Biochemist: The target is TsaB from Spirochaetales, the dimerization subunit of the tRNA threonylcarbamoyltransferase complex, and the binder is a 79-residue minibinder.

Target sequence: MNILAIDTSSDAIHLALAMGDDSSLFKRYEVQIVANGTRHSESLVPLMLSLCKRNGLTFRDLNLLVCTHGPGSFTGLRIGMSALKGISLASGIPLCSVSTMDALSGCVSHFPGAVIAVIDARKKRFYTALYAEGRRQTADLDVDVPEMETLMEGYPSVLITGFDATAFAQRIKAYEGQVFVDESHSANLPLTLIKMGWEKFQKDGSDDIGVGPTYVRKSDAEIALQEKIRSMEEKND

Starting design: MEIITPEEFAKKHPDLLKEVKDEDDEYDSFDELVEALREKIKERKISDKPVYTKKELIKLLVYIFLGNEEAEELFSQFD

In silico complex, binder last:
């Protein structure tokens, strides 16, 4: 069983190749993270080919393709998903996409407080999702830091993770609980994607070929934020 | 008018591919992009092919987002 996973939702490219059998998904694996300076459209295909070649594989030897579907860089997500759809169209190899936020939180799911996955959404705003006890508590949100601090008040400690965890954490001012920051630059994301993509494939099969990246719409995120705030205030009363 | 494959289309009509790429943020899914591309091809009467399949249109989207050189490199692995 040979599984290729990618994430292109940030300005870095995350790749993993897992080569396994019935006893283990990870009998052999290789992770590559490439940050800074190259356009995803120019780098992604060469990186995937090189990763496969170093491990004695061609694209035809793959059995499952995995990518993230967002939120994140719109252009990056389109490039990553298009590359895997291209392989899938040419070969019939199944493709599964997973939520970027679910994958980021999955790297740190055993933290006993709240886990907040964050991605820069520009203009001092962030895409966020909050998880507690390994379970998602919010939809994907589009918030500034003060708005997110309102939700954080319901939790005595938080772990900030995701591509922009440090930038988000530096802006926290009002929240009085304990703040922990995942500074790994999401180094576990590639292997987490292999596992989540395989689990999704076993349960639901491959994605429909027409499935594309998911975007956070401001109106939906604003409604979700207000509903979550009201729910938390009612619990505290 | 002639029947044009996705590969020939990508070489002959870079202006349409760029137009679709520049409008990408107006669409919420690949299905919407596929339909937009289908309508642009029909409106411009670029090909006598009566219906492009969903797979053919998604192949054109691969050319749009990766660029011609990288898409050709990817597909060459399956020749």
């Amino acid at each position: 069983m040979n599984i290729l996973a990618i994430d292109t939702s940030s300005d870095a490219i995350h790749l993993a190749l897992a080569m396994g059998d019935d006893s283990s998904l990870f009998k052999r694996y290789e992770v590559q993270i490439v940050a800074n300076g190259t356009r995803h459209s120019e780098s992604l295909v060469p990186l995937m080919l090189s990763l496969c070649k170093r491990n004695g594989l061609t694209f035809r030897d793959l059995n499952l393709l995995v990518c993230t579907h967002g939120p994140g860089s719109f252009t990056g997500l389109r490039i990553g998903m298009s590359a895997l759809k291209g392989i899938s169209l040419a070969s019939g190899i199944p493709l599964c996409s997973v939520s970027t936020m679910d994958a980021l939180s999955g790297c740190v799911s055993h933290f006993p407080g709240a886990v907040i996955a964050v991605i820069d959404a520009r203009k001092k705003r962030f895409y966020t999702a909050l998880y507690a006890e390994g379970r998602r508590q919010t939809a994907d949100l589009d918030v500034d830091v003060p708005e997110m601090e309102t939700l954080m008040e319901g939790y005595p400690s938080v772990l900030i993770t995701g591509f922009d965890a440090t930038a988000f954490a530096q802006r926290i001012k009002a929240y009085e609980g304990q703040v922990f920051v995942d500074e790994s630059h999401s180094a576990n994301l590639p292997l987490t994607l292999i596992k989540m993509g395989w689990e999704k494939f076993q349960k639901d099969g491959s994605d429909d070929i027409g499935v594309g990246p998911t975007y956070v719409r401001k109106s939906d995120a604003e409604i979700a934020l207000q509903e979550k705030i009201r729910s938390m205030e009612e619990k505290n009363d | 008018m002639e029947i044009i494959t996705p590969e020939e289309f990508a070489k002959k009509h870079p202006d349409l591919l760029k137009e679709v790429k520049d409008e990408d943020d107006e669409y919420d899914s690949f299905d919407e992009l596929v339909e937009a591309l289908r309508e642009k091809i029909k409106e411009r009467k670029i090909s006598d092919k009566p219906v492009y399949t969903k797979k053919e249109l998604i192949k054109l989207l691969v050319y749009i987002f990766l660029g011609n050189e990288e898409a050709e490199e990817l597909f060459s692995q399956f020749d």

How does the binder sit?

Structural biologist: The structures are computed, and each mutation's effect is inferred from a prediction of the interface, not measured. The binder's fourth and fifth helices lie against a largely nonpolar helical surface, including the target's Val45, Ile79, Ala83, Ile87 and Leu89. The binder's Asp24 forms a salt bridge with the target's Arg78, and its Phe30 sits between the target's Lys85 and the loop around Gly210.

Biochemist: What does Phe30Glu do, in the binder's third helix?

Structural biologist: The modelled interface is essentially unchanged. The ring's packing on the target's Arg78, Met81 and Lys85 gives way to salt bridges with Arg78 and Lys85, which may compensate. The starting design remains the parent, the design to be mutated and compared against.

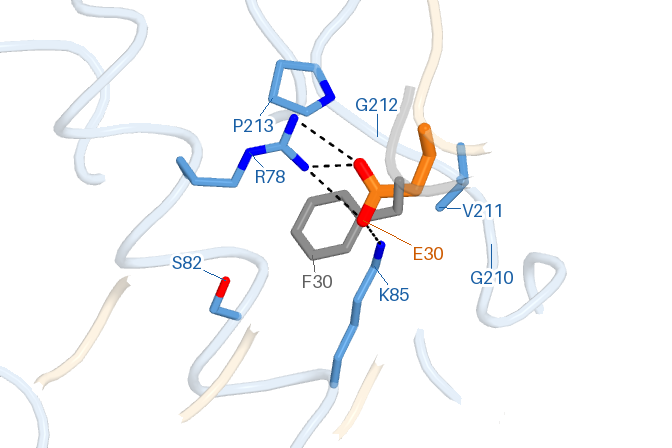
Phe30Glu near the target's Arg78, Lys85 and Gly210, with the old side chain gray, the new one orange and target residues blue. The close-ups each come from a single predicted structure, whose polar contacts are dashed; the text goes by what most predictions agree on, which may be fewer bonds.

Biochemist: And Ser29Thr/Glu73Lys, in a loop and the fifth helix?

Structural biologist: The modelled interface improves, making this the parent. Lys73 rests on the target's Val45 and Leu49 as glutamate did, while Thr29 grazes Arg78, as serine did, plus Gly210 and Gly212. The binder's Asp28 backbone gains a hydrogen bond to the target's Arg78. Removing an acid near the target's Glu42 might help, but neither mutation can be credited alone.

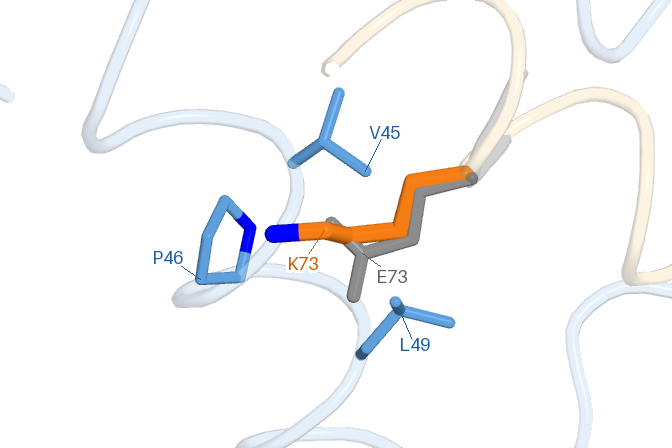
Glu73Lys beside the target's Val45, Pro46 and Leu49.

Biochemist: What about Leu74Ala, next along that helix?

Structural biologist: The modelled interface deteriorates sharply. Leucine packs against the target's Val45, Ala83, Gly86 and Ile87, whereas alanine reaches only Val45, probably leaving a nonpolar hollow unfilled.

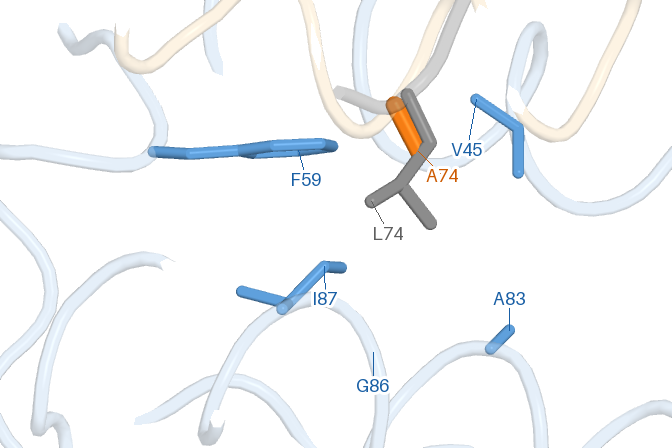
Leu74Ala with the target's Val45, Ala83, Gly86 and Ile87.

Biochemist: And Leu74Phe?

Structural biologist: This also brings a large deterioration. The ring keeps leucine's partners and adds the target's Phe59, but the binder's Leu66 comes away from the target's Ile79 and Ala83. The extra bulk seems to disturb neighboring packing.

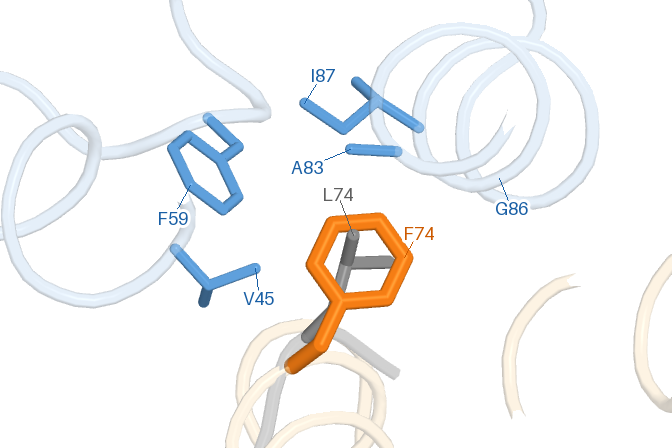
Leu74Phe with the target's Val45, Phe59, Ala83 and Ile87.

Biochemist: How does Glu70Gln/Lys73Leu fare, on the same helix?

Structural biologist: The modelled interface holds steady, so the parent stays. Gln70 keeps glutamate's contacts with the target's Glu42 and Pro46, and Leu73 adds Pro46 to Val45 and Leu49. A positive charge at binder position 73 appears dispensable, at least alongside Gln70.

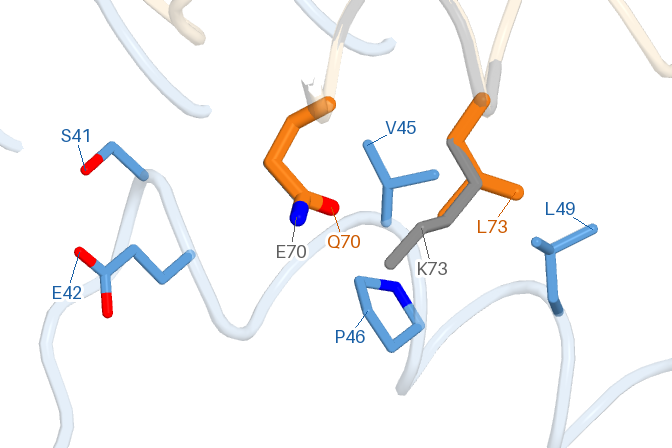
Glu70Gln/Lys73Leu beside the target's Glu42, Val45, Pro46 and Leu49.

Biochemist: What of Asp28Trp/Lys54Ser, in a loop and the fourth helix?

Structural biologist: The modelled interface deteriorates. Trp28 preserves the backbone hydrogen bond to the target's Arg78, but Ser54 is left without lysine's salt bridge to the target's Asp208 or its packing on Ile209. That loss is a plausible cause, though the tryptophan may contribute.

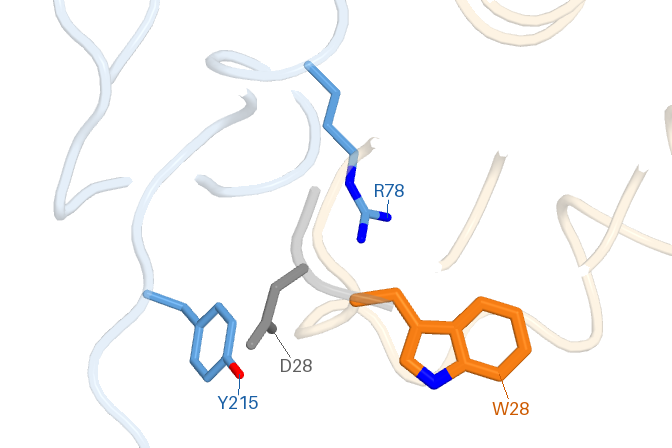
Asp28Trp near the target's Arg78 and Tyr215.

Biochemist: And Asp28Asn/Leu66Asp, again in the loop and fourth helix?

Structural biologist: The deterioration is severe, and the binder can no longer be placed reliably. In the parent, Asp28 bonds to the target's Arg78 through its backbone, and Leu66 lies on the target's Ile79 and Ala83. Burying a charge there should be costly, so I suspect Asp66, without excluding Asn28.

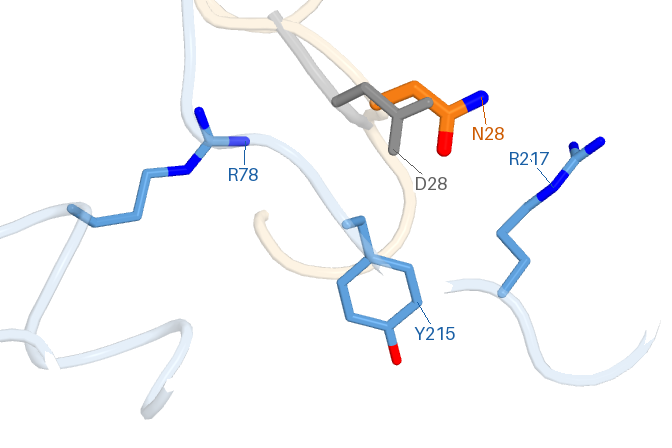
Asp28Asn, laid onto the parent's pose, near the target's Arg78, Tyr215 and Arg217.

Biochemist: What happens with Leu74Gln?

Structural biologist: The modelled interface deteriorates, though less than with alanine or phenylalanine. Glutamine still touches the target's Val45, Ala83 and Ile87 and hydrogen-bonds to the Ala83 backbone, but loses Gly86. Together, these substitutions suggest that the site favors both leucine's size and its nonpolar character.

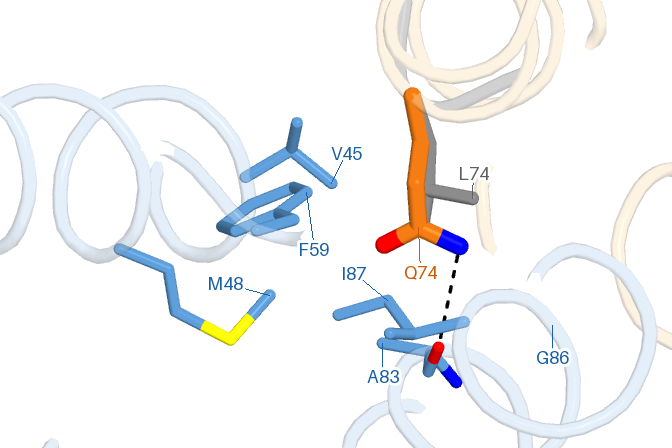
Leu74Gln among the target's Val45, Ala83, Gly86 and Ile87.

Biochemist: And Asp24Ser, in the second helix?

Structural biologist: Here the modelled interface improves, and the mutant becomes the parent. Aspartate's salt bridge and packing with the target's Arg78 are replaced by hydrogen bonds from serine's side chain and backbone. A small polar residue may meet this arginine in a better geometry.

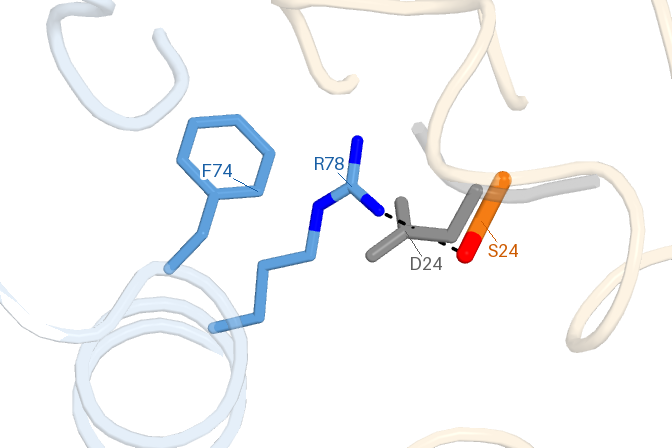
Asp24Ser beside the target's Phe74 and Arg78.

Biochemist: What does Phe30Met do?

Structural biologist: It makes the modelled interface deteriorate. Methionine keeps the target's Lys85 and Gly210 but loses Met81 and Gly212, and binder residues 30 and 31 give up their backbone hydrogen bonds to Gly210. It apparently offers neither the ring's broad packing nor glutamate's compensating charge.

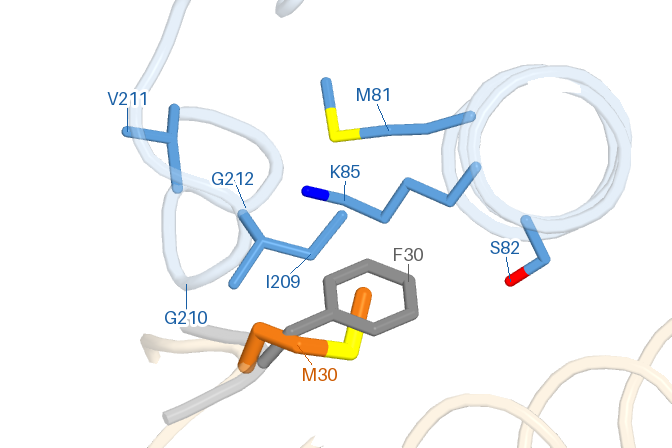
Phe30Met with the target's Met81, Lys85, Gly210 and Gly212.

Biochemist: And Phe30Glu/Ser47Thr, the latter in a loop?

Structural biologist: There is no appreciable change, and the parent is kept. Glu30 again pairs with the target's Arg78 and Lys85, perhaps offsetting lost backbone hydrogen bonds to Gly210. Neither serine nor threonine at binder position 47 makes lasting contact with the target.

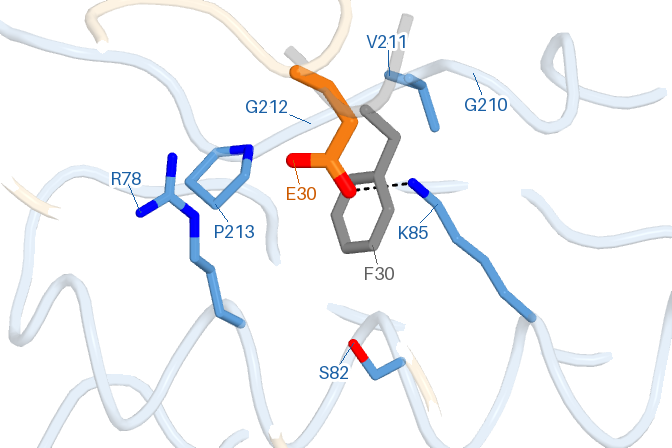
Phe30Glu with the target's Arg78, Lys85 and Gly210 to Pro213.

Biochemist: What about Val62Gln, in the fourth helix?

Structural biologist: The modelled interface deteriorates greatly. Valine sits against the target's Ser82. Glutamine also reaches Gly86, but the binder's Ile58 loses the target's Leu89, and the binder's Phe30 loses the target's Met81. A longer, polar side chain probably fits badly so close to the target helix.

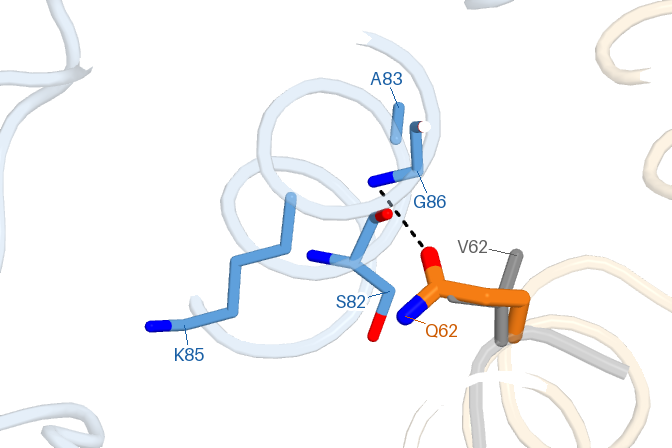
Val62Gln facing the target's Ser82, Lys85 and Gly86.

Biochemist: And Tyr27Ala/Phe30Glu, pairing a loop mutation with that glutamate?

Structural biologist: This combination deteriorates the modelled interface. The backbone hydrogen bond from binder position 27 moves from the target's Arg78 to Tyr215, and Glu30 bridges to Lys85 but not Arg78. Since Phe30Glu was tolerated before, losing tyrosine is the likelier cause, although Tyr27Ala is not seen alone.

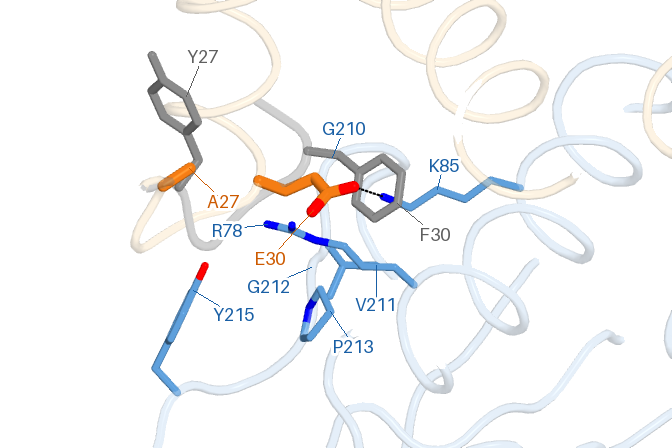
Tyr27Ala/Phe30Glu near the target's Arg78, Lys85 and Tyr215.

Biochemist: How about Asp28Val/Leu66Gln?

Structural biologist: The modelled interface deteriorates drastically, leaving no dependable binding pose. In this parent, Asp28 forms a salt bridge with the target's Arg217, and Leu66 covers the target's Ile79, Ser82 and Ala83. Both mutants with a polar residue at 66 lose their pose, which points to the leucine, but both also replace Asp28.

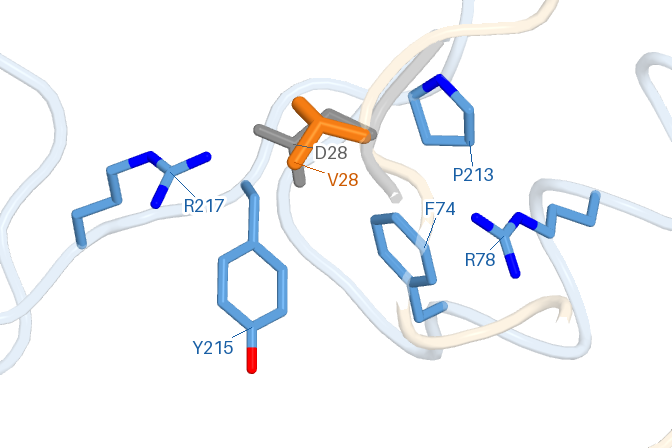
Asp28Val, laid onto the parent's pose, near the target's Arg78, Tyr215 and Arg217.

Biochemist: And Ser24Tyr/Phe78Trp, the latter near the binder's C-terminus?

Structural biologist: A large deterioration follows. Tyr24 leans on the target's Phe74 and Arg78 without serine's hydrogen bonds. Trp78 keeps phenylalanine's contacts with the target's Phe59, Arg60, Ile87, Ala90 and Ser91. The lost bonds or the added bulk could be responsible, and the contacts don't settle which.

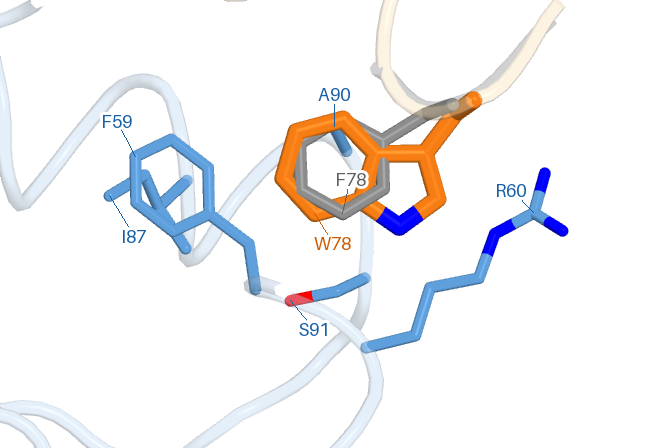
Phe78Trp against the target's Phe59, Arg60, Ile87, Ala90 and Ser91.

Biochemist: What does Thr29His/Lys54Gln do?

Structural biologist: The modelled interface deteriorates. His29 loses threonine's light touch on the target's Gly210 and Gly212, and Gln54 only brushes Ile209, with no salt bridge to Asp208. The binder's Asp28 also parts from the target's Arg217. This echoes the mutant containing Lys54Ser, suggesting that the lysine helps, though neither isolates it.

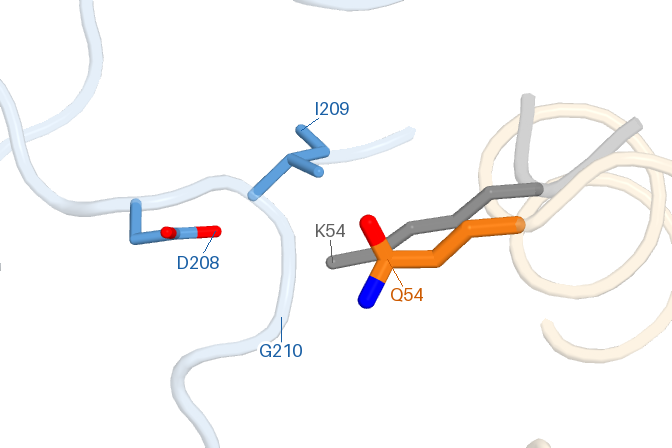
Lys54Gln near the target's Asp208, Ile209 and Gly210.

Biochemist: And Ser24Glu/Phe65Glu, in the second and fourth helices?

Structural biologist: The result is a deterioration, even though Glu24 and the binder's Asp25 gain salt bridges to the target's Arg78. Glu65 touches that arginine, as the ring did, and also Ser82, while the binder's Phe30 loses the target's Met81 and its backbone bond to Gly210. Acids around Arg78 may not make up for serine's fit or the ring's packing.

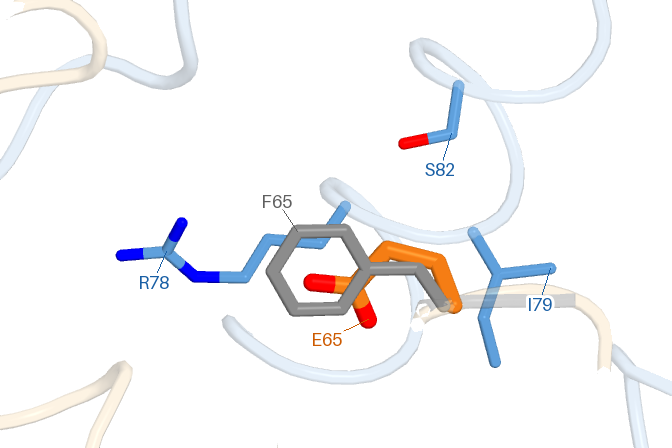
Phe65Glu beside the target's Arg78, Ile79 and Ser82.

Biochemist: What about Leu33Phe/Lys59Gln, in the third and fourth helices?

Structural biologist: The modelled interface deteriorates steeply. Phe33 loses leucine's faint contact with the target's Arg78, and Gln59 grazes the target's Leu89 as lysine did. Such marginal contacts explain little, but the binder's Tyr27 and Phe30 lose backbone hydrogen bonds to the target, hinting at a shift in the binder's own packing.

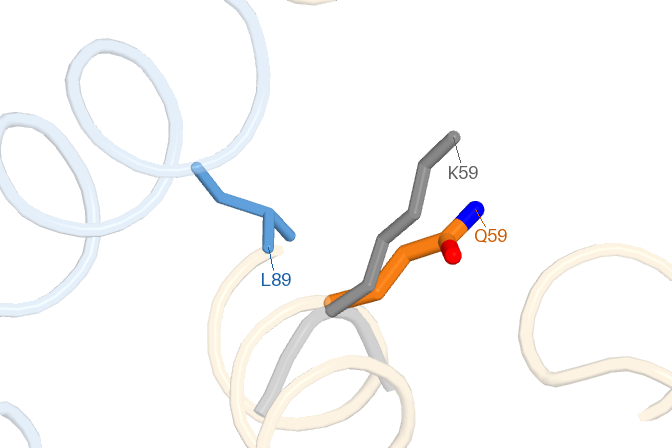
Lys59Gln near the target's Leu89.

Biochemist: Which design comes out best overall?

Structural biologist: The one carrying Asp24Ser/Ser29Thr/Glu73Lys. Its modelled interface improves on the start and is predicted with confidence, although real binding is unknown.

Final design: MEIITPEEFAKKHPDLLKEVKDESDEYDTFDELVEALREKIKERKISDKPVYTKKELIKLLVYIFLGNEEAEKLFSQFD

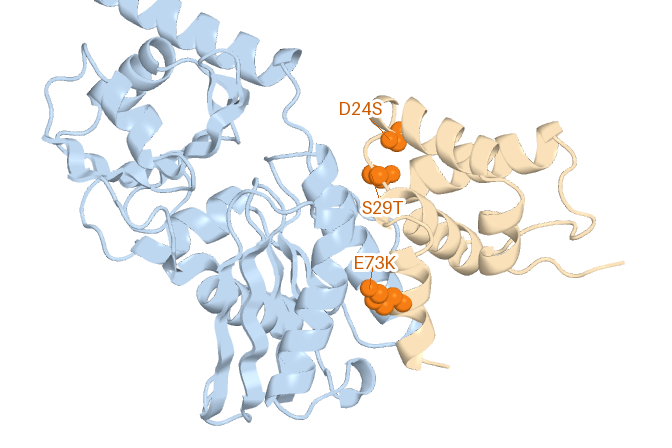
The whole final complex, with the target pale blue, the binder pale orange and the side chains that differ from the start as orange spheres.

Biochemist: So what does this target want from a binder?

Structural biologist: The predictions favor closely fitted nonpolar side chains against the target's helices. Binder position 74 is the clearest case, preferring leucine to smaller, larger or polar replacements. Position 62 favors compact valine over glutamine. Paired mutations suggest, less firmly, keeping Leu66 on the target's Ile79 and Ala83, and the rings of the binder's Phe65 and Phe78.

Around that core, the predictions favor serine at binder position 24, hydrogen-bonding to the target's Arg78, and probably Tyr27 and a Lys54 paired with the target's Asp208. Position 30 accepts phenylalanine for packing or glutamate for salt bridges, but disfavors methionine. Thr29 and Lys73 help as a pair, though position 73 also tolerates leucine alongside Gln70.

The things to avoid are hollows, extra bulk and polar groups in the nonpolar core, and changing Leu33 and Lys59 together, despite their slight contact with the target. Added contacts or salt bridges do not by themselves make a better modelled interface.